Client: The target is a nucleotidyltransferase domain-containing protein: MGAQRVVLFGSAARGNAGLSSDLDLLVVWDTPLDFLERTVEAYRRLQPRVALDLLVYTPAEMERLAGRPFIQRALEEGKVLYES

The starting antibody Fv, with heavy chain (HC) and light chain (LC) each numbered sequentially, is: VH: EVQLQQSGPELVQPGASVKISCKTSGYTFTNHYMHWVKQSHGKSLEWIGGISPRRGTTSYKQSFKDKATLTVDKSSSTAYMELNSLTSEDSAVYYCATFDKGYWGQGTLVTVSA VL: DILLTQSPAILSVSPGERVSFSCRASQSVFNALHWFQQRINGSPRLLIEYASVLASGIPSRFSGSGSGTDFTLTINSVESEDIADYYCQQILGLPVTFGSGTKLEIK

Here is the predicted structure of the unmutated complex.
Amino acid sequence: MGAQRVVLFGSAARGNAGLSSDLDLLVVWDTPLDFLERTVEAYRRLQPRVALDLLVYTPAEMERLAGRPFIQRALEEGKVLYES
Amino acid sequence: EVQLQQSGPELVQPGASVKISCKTSGYTFTNHYMHWVKQSHGKSLEWIGGISPRRGTTSYKQSFKDKATLTVDKSSSTAYMELNSLTSEDSAVYYCATFDKGYWGQGTLVTVSA
Amino acid sequence: DILLTQSPAILSVSPGERVSFSCRASQSVFNALHWFQQRINGSPRLLIEYASVLASGIPSRFSGSGSGTDFTLTINSVESEDIADYYCQQILGLPVTFGSGTKLEIK
Repeated sequence: MGAQRVVLFGSAARGNAGLSSDLDLLVVWDTPLDFLERTVEAYRRLQPRVALDLLVYTPAEMERLAGRPFIQRALEEGKVLYES
Repeated sequence: EVQLQQSGPELVQPGASVKISCKTSGYTFTNHYMHWVKQSHGKSLEWIGGISPRRGTTSYKQSFKDKATLTVDKSSSTAYMELNSLTSEDSAVYYCATFDKGYWGQGTLVTVSA
Repeated sequence: DILLTQSPAILSVSPGERVSFSCRASQSVFNALHWFQQRINGSPRLLIEYASVLASGIPSRFSGSGSGTDFTLTINSVESEDIADYYCQQILGLPVTFGSGTKLEIK
């Protein structure tokens, strides 16, 4: 997948992975596709076998969101799984 | 300038079908999911379904699966919604929209005569 | 389906007042929540995307905030042109859902 960054966040990132909670992934992907199109494409490429929530943002969107509480917390508490 | 230009109002009899067009310009048609929204008079907005112009794949709210059919024509950058077996409950304004950038058509009034 | 509950159904305020609109989701939508304005006889107009980002061309008196299930749209100083219905929308899950709306009236 051509993503620039993948971050695990939410309960799994805080060490609660053993509670059968969903995995939450934040994906930064430089694509002209809109939110729904890129989310569908991400699920199609990953074909996850576990319950998984994907949030797919472009780099431009991440710049606009950088100071917002949700994104800030996700990145601070998150575990970077991939970075190009 | 982005435009989503919908076809004009429809006055139809119960049991008929209508096909509403949504001609787009000013953006890359295949990069944005196309959504259709129903708004009955004095009521809130209700998502009908959406179509990926890139793939032709559709998703529908369950209550609309047997009512609406969504298609696209990539060569003309136009999306279509067909509503079948119309009843008075289907009288509403129908919008096409892309949600990411907030582009909405002007709406198409469908009136099903009693 | 993710239910969005907006309250109150009607807000009636004077020009220049600060007003807040509430939207609550039945489950976390993270930040995947948008706000729209719809004036009478008009199409919906995007105000806020991803809970807090002001859409292009929208006056700075509008702002959005919220946590995973609780979201707020705020107009810092209401103007007469703000008479409209306001809707929240989540795009995290299919089906896409809208709140029932809050009507803003100006005294």

Where does it sit?

Consultant: On the target's helical stretch from F35 to E41 and the loop before it, a patch formed by F9, D24, D53, L55 and Y57, and the region from E61 to I71. Every structure and binding effect here is computed, not measured.

Client: Is predicted binding better after HC R to Y at position 54 and LC V to Q at position 53?

Consultant: No, it's worse. HC R54 lies against target L33, and LC V53 against target R64 and L65. Polar glutamine may suit that leucine poorly, but the variant has no reliable placement to confirm it.

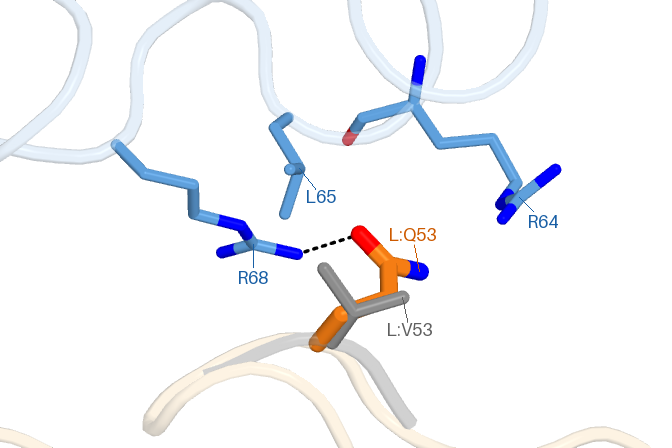
LC V53Q near target R64, L65 and R68, with the old side chain gray, the new one orange and target residues blue. These views use one predicted model apiece and draw its polar contacts as dashes; the discussion ignores those that don't recur across predictions.

Client: LC Y to D at position 50 and L to T at position 94: keep or toss?

Consultant: Toss; predicted binding worsens greatly, with no dependable pose. LC L94 only grazes target L36, but LC Y50 contacts target F35, Y57 and E61 and hydrogen-bonds to R38 and E61. Aspartate probably loses the ring's packing and repels E61.

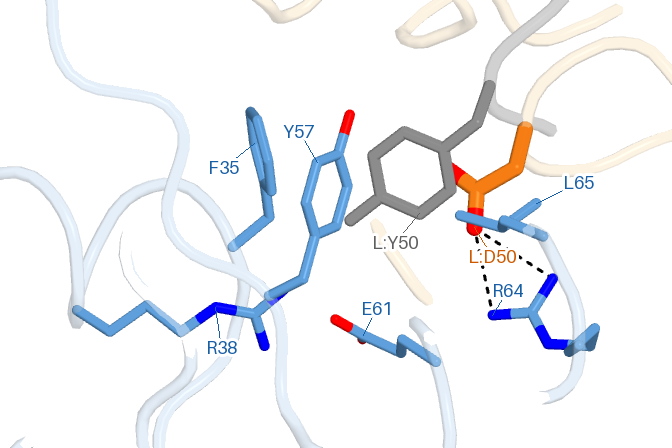
LC Y50D amid target F35, R38, Y57 and E61.

Client: With HC N to S at position 31, HC R to K at position 54 and LC Y to I at position 50, would predicted binding be weaker or stronger?

Consultant: Much weaker, most likely, and the placement is uncertain. HC N31 touches target P32 and pairs backbones with D34, while HC R54 meets target L33. I suspect the LC isoleucine, which cannot make tyrosine's side-chain hydrogen bonds.

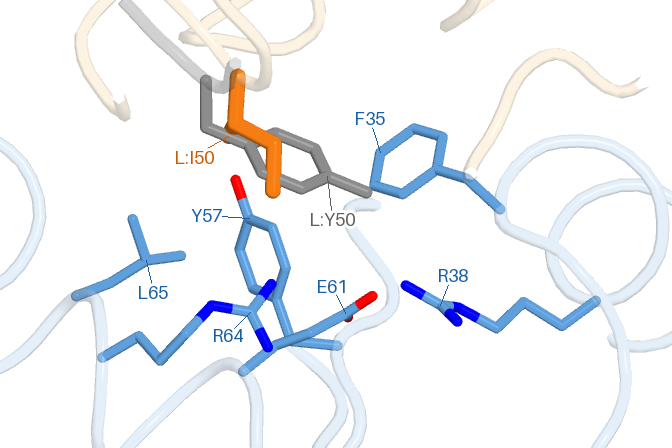
LC Y50I beside target F35, R38, Y57 and E61.

Client: Predict the consequence of HC Y to I at position 33 and LC F to H at position 30.

Consultant: Probably weaker engagement, without a trustworthy pose. HC Y33 covers target L36 and E37. LC F30 nestles among target F9, D24, D53, L55 and F70, whose hydrophobic members may disfavor the smaller, more polar histidine.

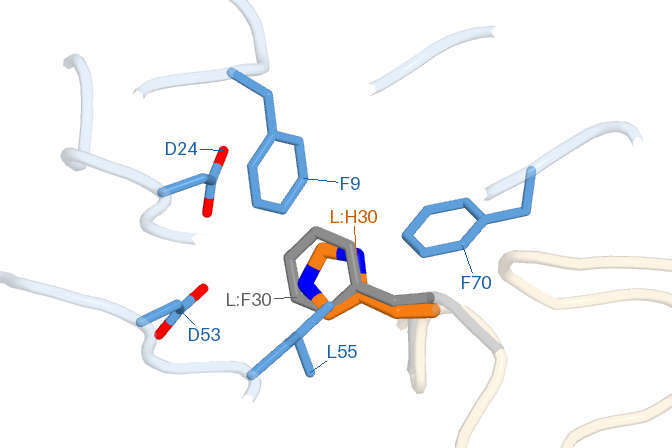
LC F30H among target F9, D24, D53, L55 and F70.

Client: Could HC T to N at position 30, LC F to P at position 30 and LC I to T at position 91 boost predicted affinity?

Consultant: No, they likely reduce it sharply, and no clear pose emerges. HC T30 is peripheral. The LC changes remove the ring from the target's F9 patch and shrink a contact with target F35, plausibly costing hydrophobic burial.

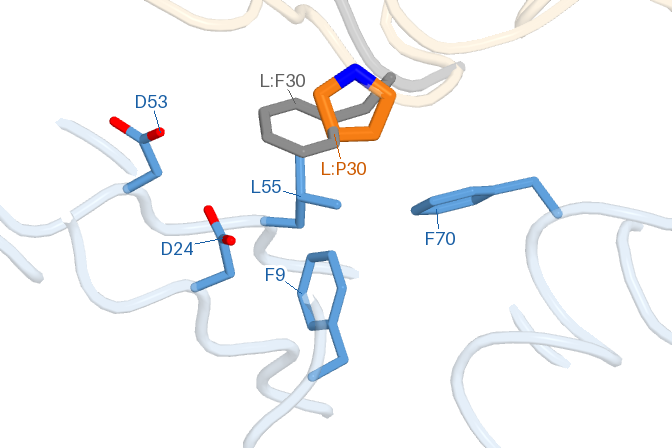
LC F30P with target F9, L55 and F70.

Client: Is computed binding better after HC H to S at position 32, LC F to Y at position 30 and LC L to S at position 54?

Consultant: Better, yes, by prediction, so this becomes the best design so far. LC Y30 retains the phenylalanine's contacts and adds hydrogen bonds to target D24 and D53. That hydroxyl is a plausible cause, though not isolated. HC S32 still touches target D34, and LC S54 now brushes target R64.

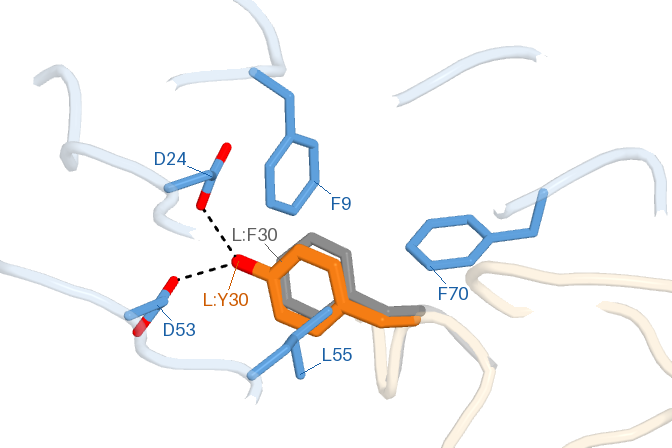
LC F30Y among target F9, D24, D53, L55 and F70.

Client: HC N to H at position 31, S to K at position 52 and P to R at position 53: keep or toss?

Consultant: Toss; modelled binding falls steeply, and the pose is unresolved. HC N31 adjoins target P32, HC S52 hydrogen-bonds to target E37, and HC P53 skims it. Despite their complementary charge, long side chains may crowd this spot, and losing proline may reshape the loop.

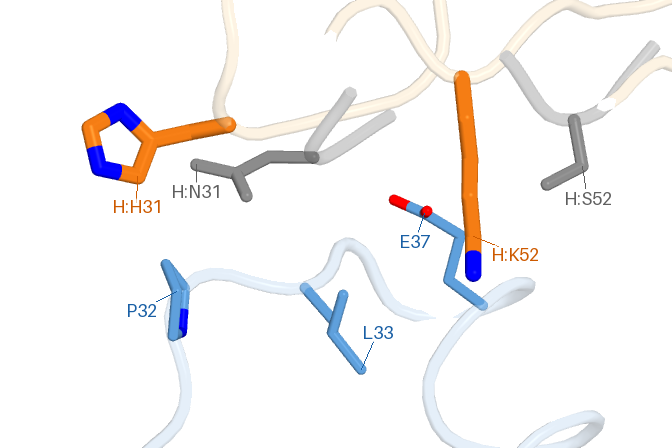
HC N31H and S52K near target P32, L33 and E37.

Client: With HC Y to L at position 33, HC D to G at position 100 and LC L to P at position 92, is the variant predicted to bind more weakly or more strongly?

Consultant: Far more weakly, most likely, with no settled placement. Although near target D34 and E61, HC D100 salt-bridges to target R38 and hydrogen-bonds to the F35 backbone. Glycine would forfeit both links. The HC leucine alters contact with target L36, and the LC proline might distort its loop.

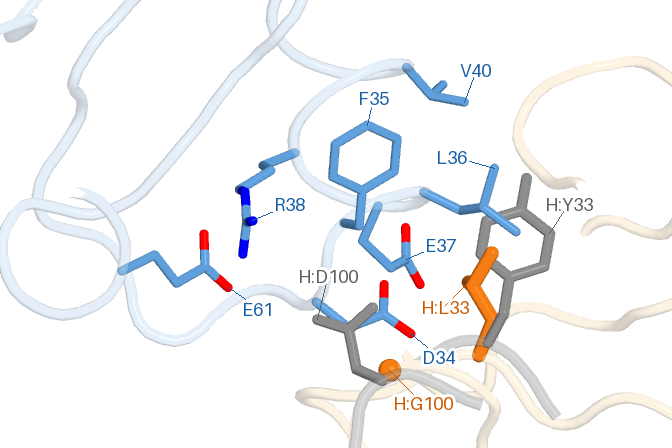
HC Y33L and D100G laid onto the earlier design's pose, near target D34, F35, L36 and R38.

Client: Predict the consequence of HC R to K at position 54 and LC E to R at position 49.

Consultant: Probably much weaker engagement, with the pose in doubt. Lysine preserves the HC charge beside target L33. LC framework residue E49, however, salt-bridges to target R64, so arginine there presumably turns attraction into repulsion.

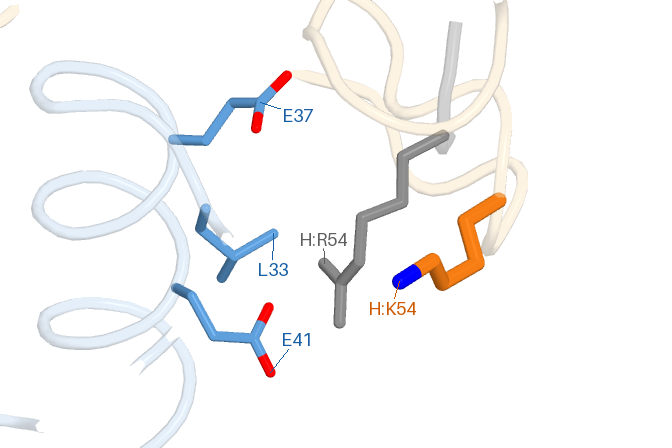
HC R54K near target L33, E37 and E41.

Client: Could HC Y to I at position 33, LC A to V at position 32 and LC L to I at position 94 boost modelled affinity?

Consultant: Yes, they likely do, and they carry forward. HC I33 keeps the backbone bond to target D34 and the contacts with L36 and E37, so round 4 need not count against it. LC V32 may fill space against target F35 better than alanine, while LC I94 stays marginal. HC R54 also gains a salt bridge to target E37, and LC Y50 reaches target L65.

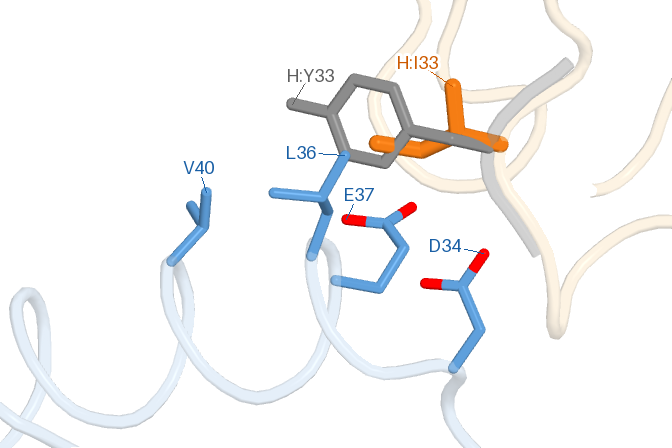
HC Y33I beside target D34, L36 and E37.

Client: Is predicted binding better after HC F to G at position 99 and LC S to D at position 52?

Consultant: Better in the predictions, making this the best design so far. HC F99 has no steady contact; glycine grazes target D34, and HC S32 gains a hydrogen bond to that aspartate. LC D52 still touches target R68 but loses a backbone hydrogen bond. Opposite charges may help, though no salt bridge appears.

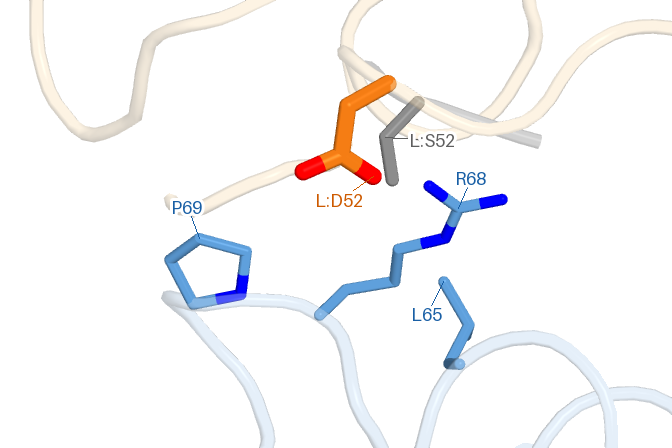
LC S52D near target L65, R68 and P69.

Client: HC I to Y at position 33, HC R to Y at position 54 and LC Y to F at position 30: keep or toss?

Consultant: Toss; computed binding worsens. HC Y33 makes the same contacts as isoleucine. But HC Y54 loses salt bridges to target E37 and E41, and LC F30 loses hydrogen bonds to target D24 and D53. Either loss could explain it. HC R55 also shifts from target E37 to E41, nearing the like-charged R44 and R45.

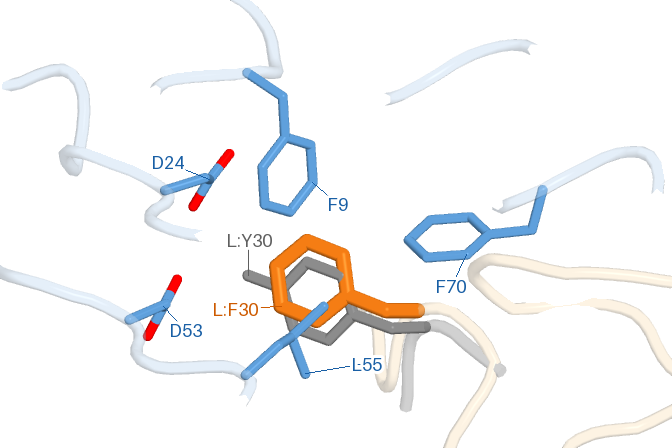
LC Y30F among target F9, D24, D53, L55 and F70.

Client: Would HC S to Y at position 32 and LC D to S at position 52 make predicted binding weaker or stronger?

Consultant: Weaker, most likely. HC Y32 touches target D34 without serine's hydrogen bond, and LC S52 touches target R68 without aspartate's charge. Both may contribute.

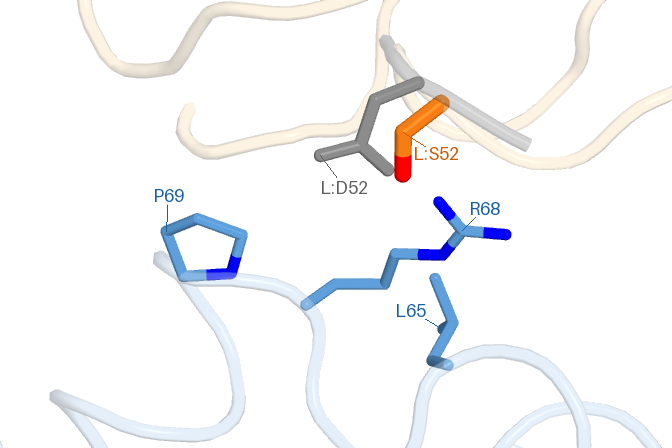
LC D52S near target L65, R68 and P69.

Client: Predict the consequence of HC I to N at position 33, R to L at position 54 and R to E at position 55.

Consultant: Probably weaker engagement. HC N33 leaves target L36, and HC L54 makes no lasting contact. Both arginines' salt bridges vanish, and HC E55 faces the like charge of target E37. HC N31 and S32 also lose their hydrogen bonds to target D34. A new bridge from LC D52 to target R68 apparently cannot compensate.

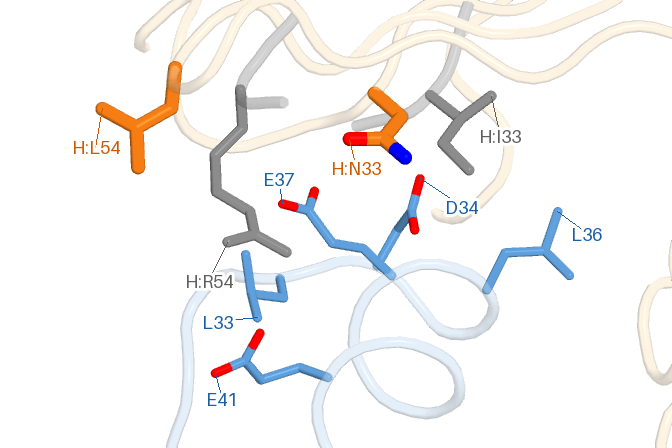
HC I33N and R54L near target L33, L36, E37 and E41.

Client: Could HC R to Y at position 55, LC N to W at position 31 and LC Y to F at position 50 boost computed affinity?

Consultant: No, they likely cut it severely, leaving no credible pose. HC R55 bridges to target E37, LC N31 hydrogen-bonds to target Y57, and LC Y50 bonds to target R38 and E61. These aromatic replacements probably sacrifice those polar links, and tryptophan may crowd target F70.

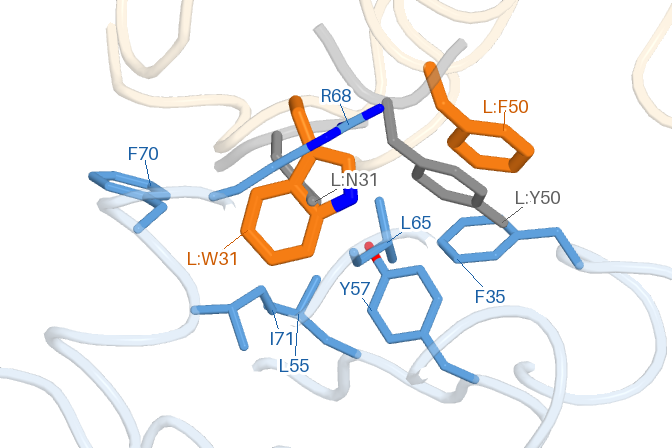
LC N31W and Y50F near target F35, Y57, L65 and F70.

Client: Is modelled binding better after HC S to K at position 32, LC N to G at position 31 and LC Y to L at position 50?

Consultant: No, it's predicted to be far worse, with no firm placement. Glycine and leucine lack the side-chain groups that bond to target Y57, R38 and E61, and lysine may be too long for serine's place beside target D34.

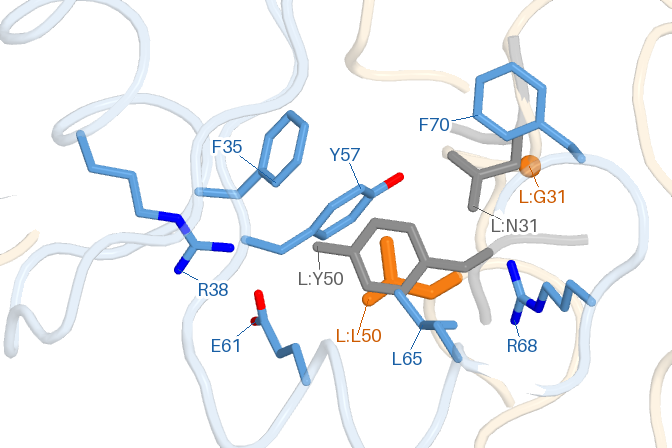
LC Y50L and N31G near target R38, Y57, E61 and F70.

Client: Which design comes out best overall?

Consultant: The one from round 11, which includes the changes from rounds 6 and 10. It is predicted to bind far better than the start, with moderate confidence in its interface: VH: EVQLQQSGPELVQPGASVKISCKTSGYTFTNSIMHWVKQSHGKSLEWIGGISPRRGTTSYKQSFKDKATLTVDKSSSTAYMELNSLTSEDSAVYYCATGDKGYWGQGTLVTVSA VL: DILLTQSPAILSVSPGERVSFSCRASQSVYNVLHWFQQRINGSPRLLIEYADVSASGIPSRFSGSGSGTDFTLTINSVESEDIADYYCQQILGIPVTFGSGTKLEIK

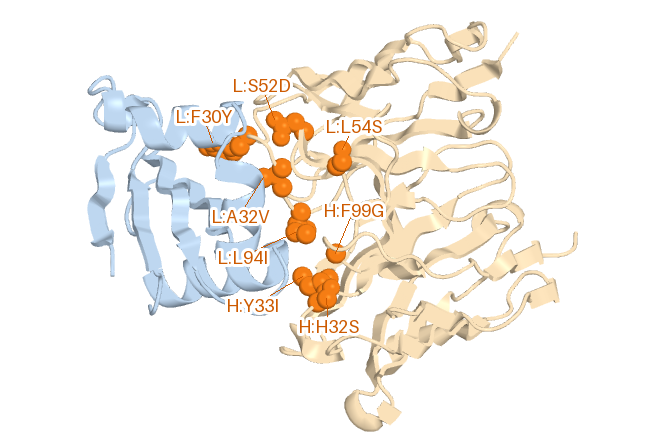
The whole final complex, with the target pale blue, the binder pale orange and side chains that differ from the start as orange spheres.

Client: So what does this target want from a binder?

Consultant: The predictions favor rings that also hydrogen-bond: LC Y30 for target D24 and D53, and LC Y50 for target R38 and E61. They favor compact hydrophobic side chains at LC 32 and 91 against target F35, and at HC 33 against target L36. Small polar residues suit HC 32, HC 52 and LC 31, bonding to target D34, E37 and Y57 respectively.

For charge, they favor HC R54 and R55 facing the target's E37 and E41 patch, with HC D100, LC E49 and LC D52 facing target R38, R64 and R68. Avoid reversing those charges, replacing LC Y50, removing the ring at LC 30 or adding bulk at the small polar positions. Since every round combines changes, each single-position preference remains an inference.